The target is the molybdopterin synthase sulfur carrier subunit from the Terrabacteria group.

Target sequence: MSQVTVLLRGAYRDFAGRSRMSVDAATVGEALERAIEACPALRERVRDEHGRLREHLNVFANDEDIRRLDGERTALNEGDIVHLIPAISGG

Starting nanobody, numbered sequentially along the chain: QLQLVESGGGLVQAGGSMRLSCAASRNSRLEYRGWHRQAPGKQRELVAKILLGLTFYADSVKGRFTISRDNTKNTVYLQMNSLKVEDTAVYYCAAEDDDDDWAYWGQGTQVTVSS

Here is the predicted structure of the unmutated complex.
Amino acid sequence: MSQVTVLLRGAYRDFAGRSRMSVDAATVGEALERAIEACPALRERVRDEHGRLREHLNVFANDEDIRRLDGERTALNEGDIVHLIPAISGG
Amino acid sequence: QLQLVESGGGLVQAGGSMRLSCAASRNSRLEYRGWHRQAPGKQRELVAKILLGLTFYADSVKGRFTISRDNTKNTVYLQMNSLKVEDTAVYYCAAEDDDDDWAYWGQGTQVTVSS
Repeated sequence: MSQVTVLLRGAYRDFAGRSRMSVDAATVGEALERAIEACPALRERVRDEHGRLREHLNVFANDEDIRRLDGERTALNEGDIVHLIPAISGG
Repeated sequence: QLQLVESGGGLVQAGGSMRLSCAASRNSRLEYRGWHRQAPGKQRELVAKILLGLTFYADSVKGRFTISRDNTKNTVYLQMNSLKVEDTAVYYCAAEDDDDDWAYWGQGTQVTVSS
């Protein structure tokens, strides 16, 4: 288990009522579940009805998109940052 | 407070290229950084924004402009190719705060595209 920071941007911050939280997690998937347990309103915004990540959610582990890593199985180290970034909207 | 300083503007002929730079007073990987522009008599519009590797472009500049970020220098760039007279404007770099508001703005740099 590593203590990591989950950063919530845009609508995810609004749903959770906070921009960040510290959680203990070994993988990105675990970090997301800890965040959802702390803020249940996130579940439907983060996961679809099949439990998969929403298509319009971008999840990064530090500077890397988890789709280019091991997805939710991506391992986390102490002090890592998991970013939840909504699809970029126009101005 | 985050402070932003633009550079690189000036006069260029249509079809030409120009790169704008936006230096930040701190490394702010958590904020969207972006470029807006305002032509005389028009409302300010978002041109491009970037967070980490995610980018967005206004339709009017897609394929011609590229936003990029150098985190080692706390600098965001806007590479503008195939410039048109319609691109003439004051260009502002900006950063969103935690509330998705464009809360931090540079002073602006004039880009003038002549035919």

All structures here are models, and the effects on binding are predicted by evaluating their interfaces rather than measured.

## Mutant 1: F56L

The change F56L, in CDR2 of the binder, is predicted to be tolerated, with no clear gain. Phe56 rests against target Ile88, and leucine keeps that contact while also reaching Ser89 and Gly90. Elsewhere, binder Asp99 loses its backbone hydrogen bond to target Arg13. An aromatic ring appears dispensable here, and the starting design remains the current lead.

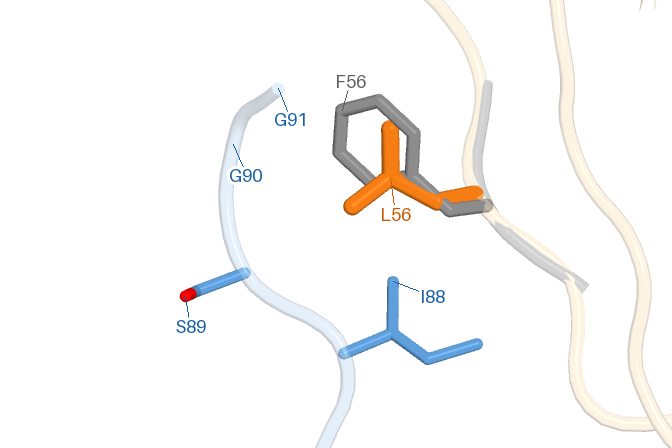
F56L is shown beside target Ile88 to Gly91, with the old side chain in gray, the new one in orange and target residues in blue. Each close-up shows one of several predicted models, with close polar atoms joined by dashes; the text counts only contacts that most of the models share.

## Mutant 2: D99E

In CDR3, D99E comes out level with the current lead in the prediction and is not kept. Asp99 holds target Arg13 through a backbone hydrogen bond and a salt bridge. The longer glutamate retains the former but trades the salt bridge for a hydrogen bond to target Ser19, plausibly an even exchange.

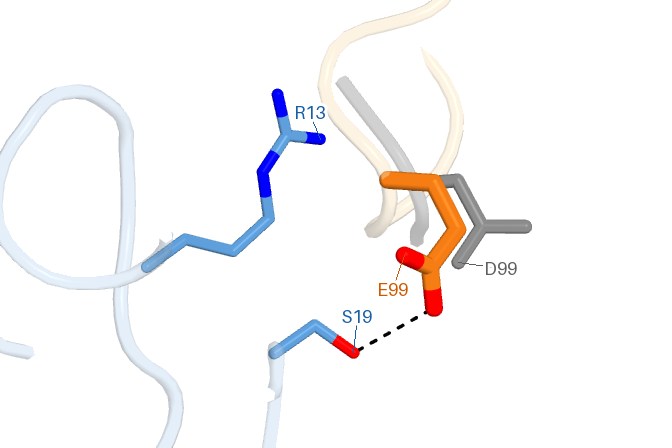
D99E is shown with target Arg13 and Ser19, the old binder laid onto the new pose.

## Mutant 3: L52D and G53M

The adjacent CDR2 changes L52D and G53M are predicted to weaken binding. In the current lead, Leu52 lies against target Phe60 and His83, while Gly53 only grazes Phe60. The mutant cannot be placed reliably, so its contacts are unknown. A carboxylate may suit this aromatic surface poorly, or methionine may crowd the loop, but the two effects cannot be separated.

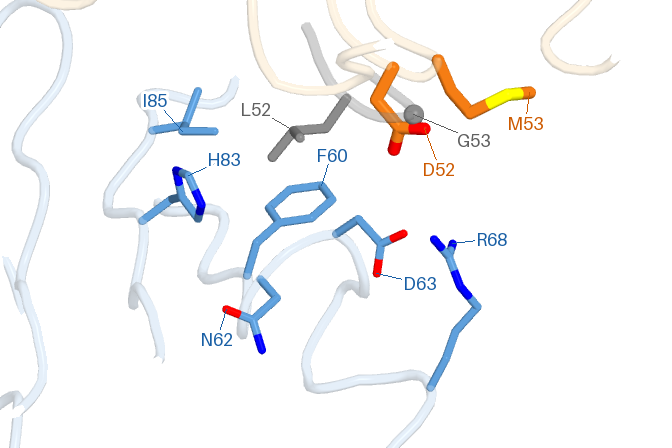
L52D and G53M are shown near target residues including Phe60, Asp63 and His83.

## Mutant 4: D98S

The CDR3 change D98S is computed to be neutral, leaving the current lead in place. Asp98 makes only glancing contact with target Arg9, Arg13 and Ser19, and serine is similarly peripheral to Arg9, Ser19 and Arg20. Despite the nearby arginines, this negative charge seems to contribute little.

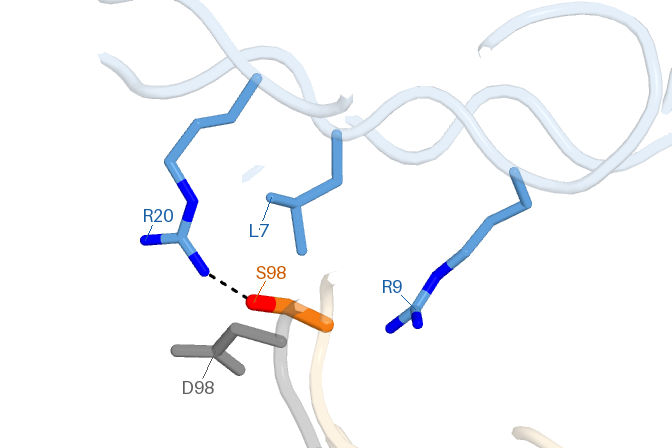
D98S is shown with target Leu7, Arg9 and Arg20, the old binder superimposed on the new pose.

## Mutant 5: Y32N and L54K

A mutant combining Y32N in CDR1 with L54K in CDR2 underperforms the current lead in silico. Binder Tyr32 originally brushes target Arg9, Ile85 and Ile88, and binder Leu54 nestles among Asn58, Phe60, Ile85 and Ile88. No dependable pose emerges afterward. Placing a charge in that largely nonpolar patch could be costly, as could removing the tyrosine ring.

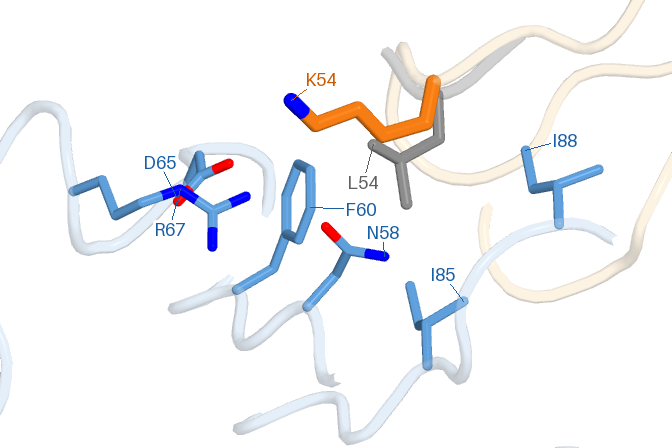
L54K is shown near target Asn58, Phe60, Ile85 and Ile88, the mutant laid onto the earlier design's pose.

## Mutant 6: R29N and Y32R

Together, the CDR1 changes R29N and Y32R are computed to be unfavorable. Binder Arg29 forms a salt bridge with target Asp63, which neutral asparagine cannot reproduce. Arginine in place of Tyr32 could also bring a positive charge close to target Arg9. Both explanations are tentative, because the mutant's position on the target is uncertain.

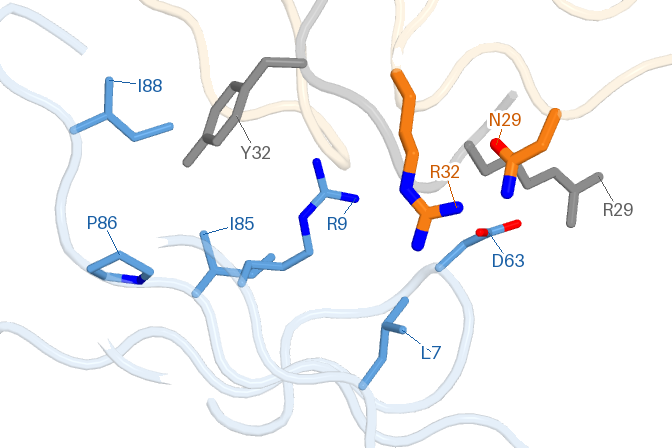
R29N and Y32R are shown with target residues including Arg9, Asp63, Ile85 and Ile88.

## Mutant 7: L52I and L54Y

With L52I and L54Y in CDR2, the binder comes out behind in the prediction. The two original leucines share target Phe60 and between them cover Asn58, His83, Ile85 and Ile88, whereas the mutant has no convincing docked arrangement. Both replacements remain largely hydrophobic, which suggests that shape matters too, whether the difficulty is isoleucine's branching or tyrosine's bulk.

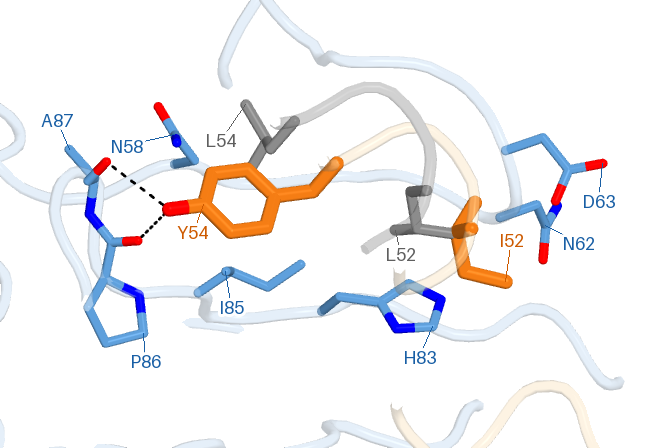
L52I and L54Y are shown near target residues including Asn58, His83 and Ile85.

## Mutant 8: F56V

F56V is predicted to leave binding essentially unchanged. Valine meets target Ile88 just as phenylalanine does. In agreement with F56L, a modest nonpolar side chain seems sufficient at this CDR2 position, and the starting design is still the current lead.

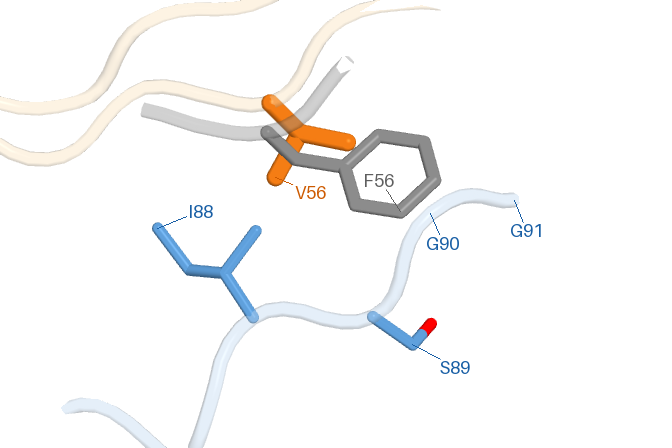
F56V is shown alongside target Ile88, Ser89, Gly90 and Gly91.

## Mutant 9: L52Y and F56Y

Introducing two CDR2 tyrosines, L52Y and F56Y, is predicted to strengthen binding greatly, and this mutant becomes the current lead. Tyr52 preserves leucine's contacts with target Phe60 and His83, extends to Asp63 and Ile85, and forms a hydrogen bond to His83. A broad ring with a polar tip seems well matched to this mixed surface. Binder Tyr56 simply retains the contact with target Ile88. The contacts thus point toward position 52, although this pair alone cannot assign the credit.

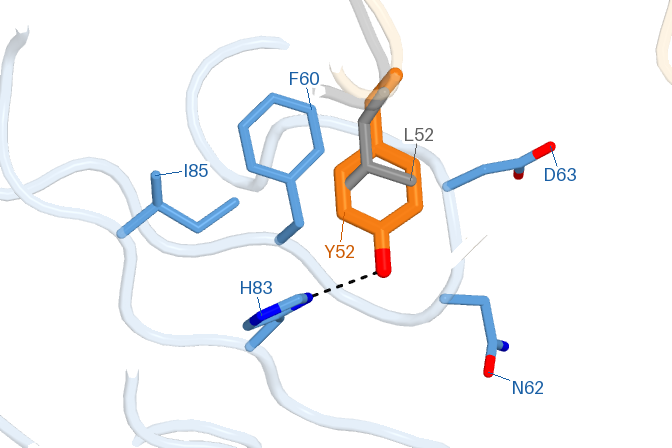
L52Y is shown among target Phe60, Asn62, Asp63, His83 and Ile85.

## Mutant 10: E31L

E31L, in CDR1, is computed to be favorable and joins the two tyrosines in the current lead. Glutamate and leucine both merely skim target Arg9, so the contacts do not explain the improvement.

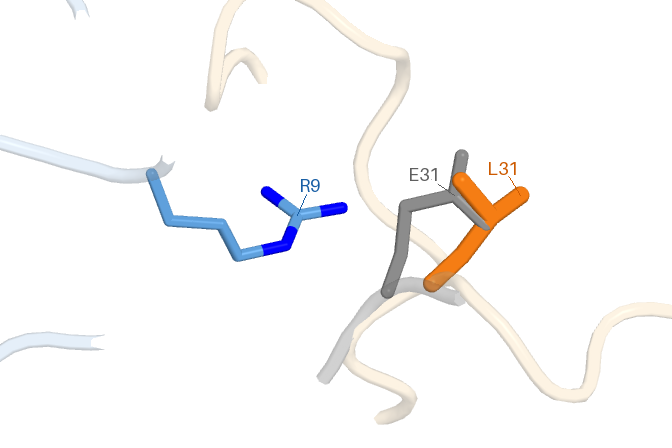
E31L is shown next to target Arg9.

## Mutant 11: Y52L

The reversion Y52L comes out behind the current lead in the prediction. Leucine still meets target Phe60 and His83, but gives up Asp63, Ile85 and the hydrogen bond to His83. Binder Glu96 also loses its salt bridge to target Arg9. New contacts from binder Leu46, Lys49 and Leu54, to target Gly90, the Ser89 backbone and Ile88 respectively, apparently do not compensate. Since Tyr56 stays in place, this comparison isolates a contribution from Tyr52.

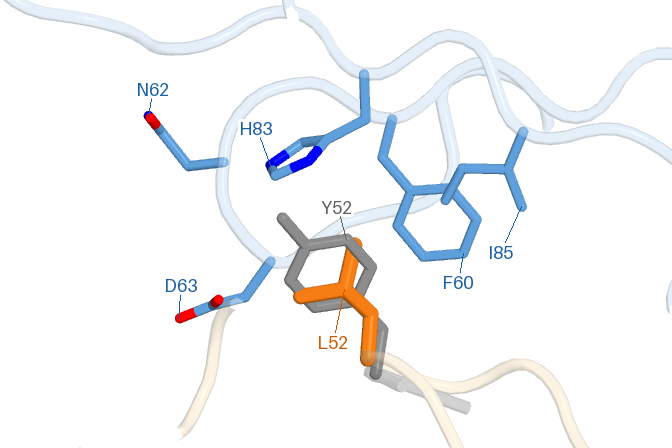
Y52L is shown with target Phe60, Asn62, Asp63, His83 and Ile85.

## Mutant 12: Y52E

At the same position, Y52E is predicted to be severely damaging. The model no longer settles on a reliable complex. Glutamate lacks the ring that lies against target Phe60, His83 and Ile85, and it would bring a negative charge near target Asp63, so lost packing and repulsion are both plausible causes.

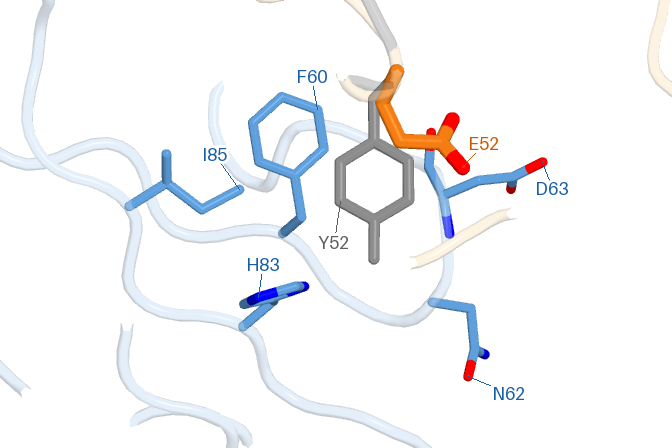
Y52E is shown near target Phe60, Asp63 and His83, the mutant superimposed on the earlier design's pose.

## Mutant 13: Y32L

The CDR1 mutant Y32L underperforms by a wide margin in silico. Although peripheral in the starting design, Tyr32 sits firmly against target Arg9, Ile85 and Ile88 in the current lead. With leucine, the binder cannot be positioned with confidence. Hydrophobicity alone appears insufficient, perhaps because a flat ring is better able to span the arginine and the isoleucines.

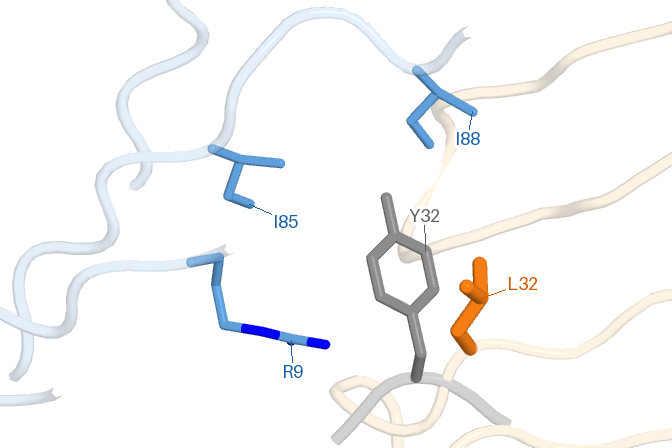
Y32L is shown with target Arg9, Ile85 and Ile88.

## Mutant 14: Y32Q

Y32Q is predicted to weaken binding, and the current lead keeps its tyrosine. Glutamine maintains contact with target Arg9 but loses both isoleucines, while binder Leu51 and Tyr56 gain contacts with target Arg9 and Gly90, respectively. The penalty is smaller than for leucine, possibly because a longer, polar side chain is more compatible with the arginine.

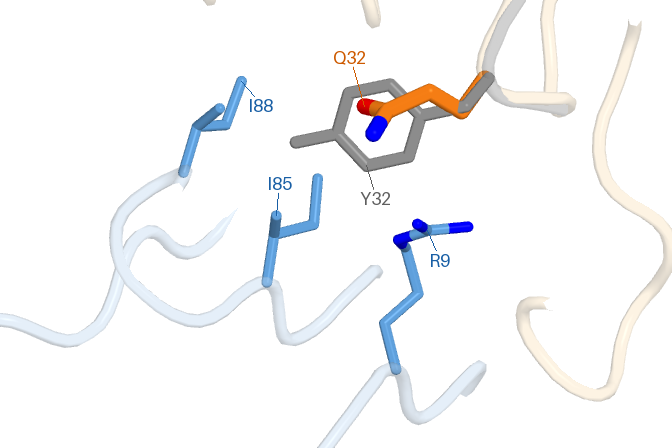
Y32Q is shown beside target Arg9, Ile85 and Ile88.

## Mutant 15: G53S

In CDR2, G53S is predicted to be advantageous and is carried into the current lead. Gly53 has no consistent contact with the target, and serine only lightly touches Phe60, while binder Tyr56 now reaches target Gly90. With so little direct contact, the benefit may be indirect: serine is less flexible than glycine and could steady the loop between Tyr52 and Leu54.

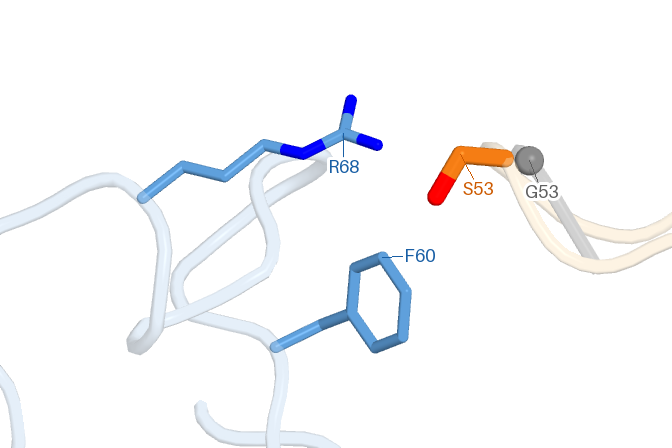
G53S is shown near target Phe60 and Arg68.

## Mutant 16: L54H

The neighboring change L54H is computed to be strongly unfavorable. Leu54 in the current lead fits against target Asn58, Phe60 and Ile85, whereas histidine leaves these residues and contacts only Ile88. The more polar, planar imidazole seems a poor substitute for an aliphatic side chain in this patch.

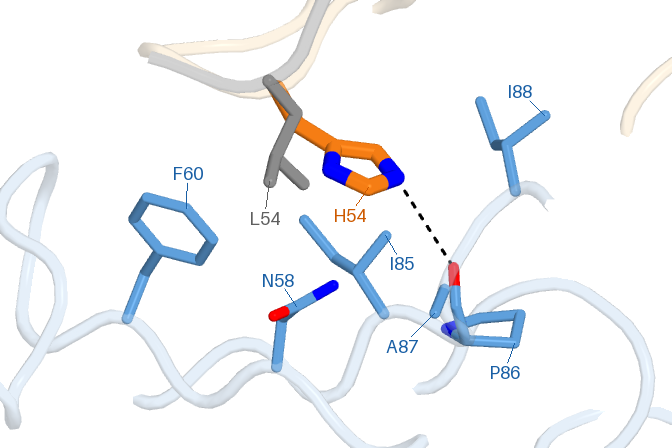
L54H is shown among target residues including Asn58, Phe60, Ile85 and Ile88.

## Mutant 17: Y56M and E96T

Pairing Y56M in CDR2 with E96T in CDR3 gives a mutant that comes out behind in the prediction. Methionine keeps target Ile88 but loses Gly90, and threonine replaces the salt bridge to target Arg9 with a faint contact. Binder Asp100 also loses its salt bridge to Arg9 and its hydrogen bond to the target's Gly10 backbone, and binder Asp99 its backbone hydrogen bond to target Arg13.

In return, binder Leu51 meets Arg9 and binder Asp98 pairs with Arg13. Given the earlier tolerance at position 56, disruption of the acidic CDR3 network is the likelier cause, though neither change is tested alone.

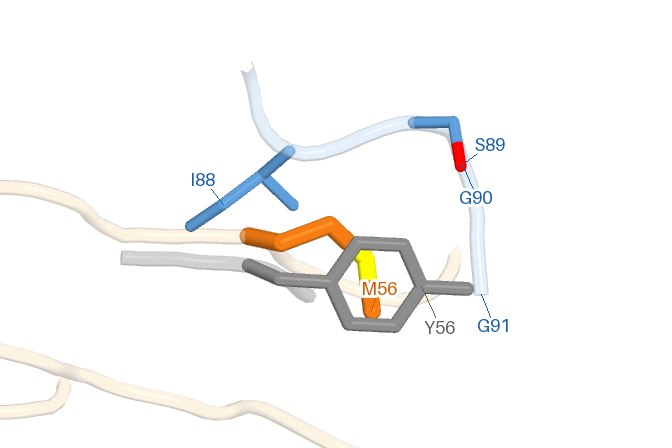
Y56M is shown alongside target Ile88 to Gly91.

## Mutant 18: Y52N

Y52N is predicted to weaken binding sharply. Of the tyrosine's target partners, asparagine retains only Phe60, losing Asp63, Ile85 and the hydrogen-bonded His83. Binder Tyr56 also loses contact with target Gly90. Asparagine can form hydrogen bonds, but it is probably too short to cover this surface.

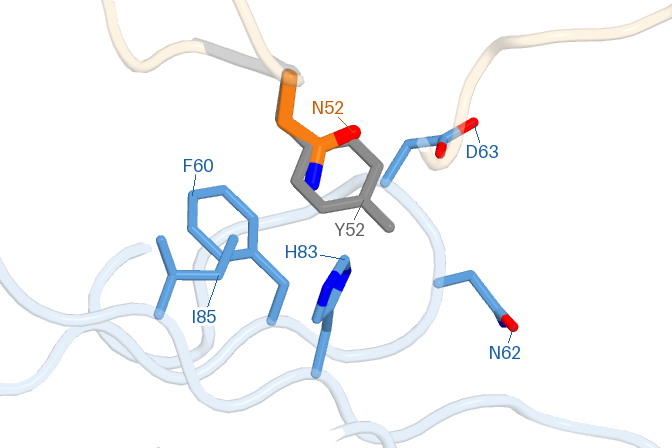
Y52N is shown with target Phe60, Asn62, Asp63, His83 and Ile85.

## Mutant 19: Y32F and Y52K

The combination of Y32F and Y52K underperforms the current lead in silico. Where Tyr32 now contacts target Arg9 and Ile88, phenylalanine contacts Ile85 and Ile88. Binder Lys52 lies along target Phe60, His83 and Ile85, forms a salt bridge with Asp63 and donates a hydrogen bond to the Asn62 backbone, but lacks tyrosine's hydrogen bond to His83. The deficit could reflect the missing ring at position 52, the missing hydroxyl at position 32, or both.

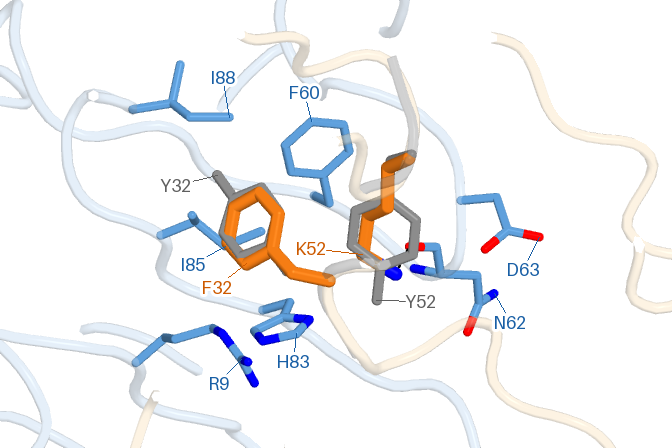
Y32F and Y52K are shown with target residues including Arg9, Phe60, Asp63, His83 and Ile88.

## The resulting design and the target's preferences

The best design overall is mutant 15, which carries E31L, L52Y, G53S and F56Y. It comes out far ahead of the starting nanobody in the prediction, and its interface is modelled with confidence.

Its sequence is: QLQLVESGGGLVQAGGSMRLSCAASRNSRLLYRGWHRQAPGKQRELVAKILYSLTYYADSVKGRFTISRDNTKNTVYLQMNSLKVEDTAVYYCAAEDDDDDWAYWGQGTQVTVSS

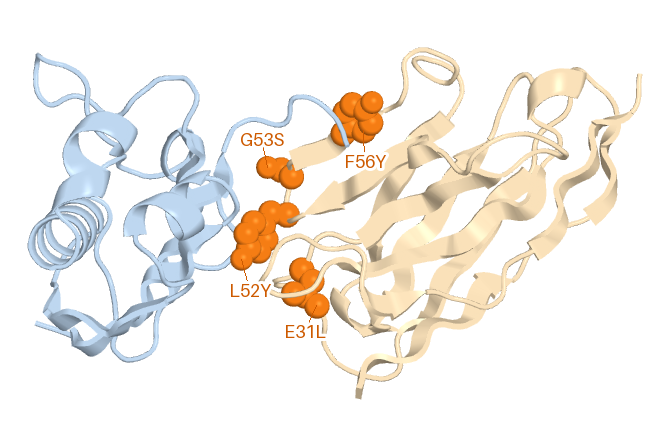
The whole final complex is shown with the target in pale blue, the binder in pale orange and the side chains that differ from the start as orange spheres.

The predictions favor a binder whose CDR2 closely covers the target surface around Phe60, His83 and Ile85. Tyrosine is the best residue examined at binder position 52, where it combines broad packing with a hydrogen bond. Leucine is preferred at position 54, and Leu51 adds contact with target Ile85. Serine is favored over glycine at position 53. Position 56 appears more permissive, with several aromatic or aliphatic side chains able to meet target Ile88.

In CDR1, the predictions favor tyrosine at position 32, spanning target Arg9 and Ile88, and leucine over glutamate at position 31, for reasons the contacts leave open. Binder Leu30 rests on target Leu7 and Ile81, although its contribution is untested. CDR3 supplies the complementary charge, with Glu96 and Asp100 engaging target Arg9, and Asp99 and Asp100 engaging target Arg13. Serine at binder position 98 and glutamate at 99 are tolerated.

The clearest things to avoid, according to the predictions, are glutamate or asparagine at binder position 52, histidine at 54, and loss of the aromatic ring at 32. Removing the charge of Glu96 also looks risky, though that inference rests on a paired change.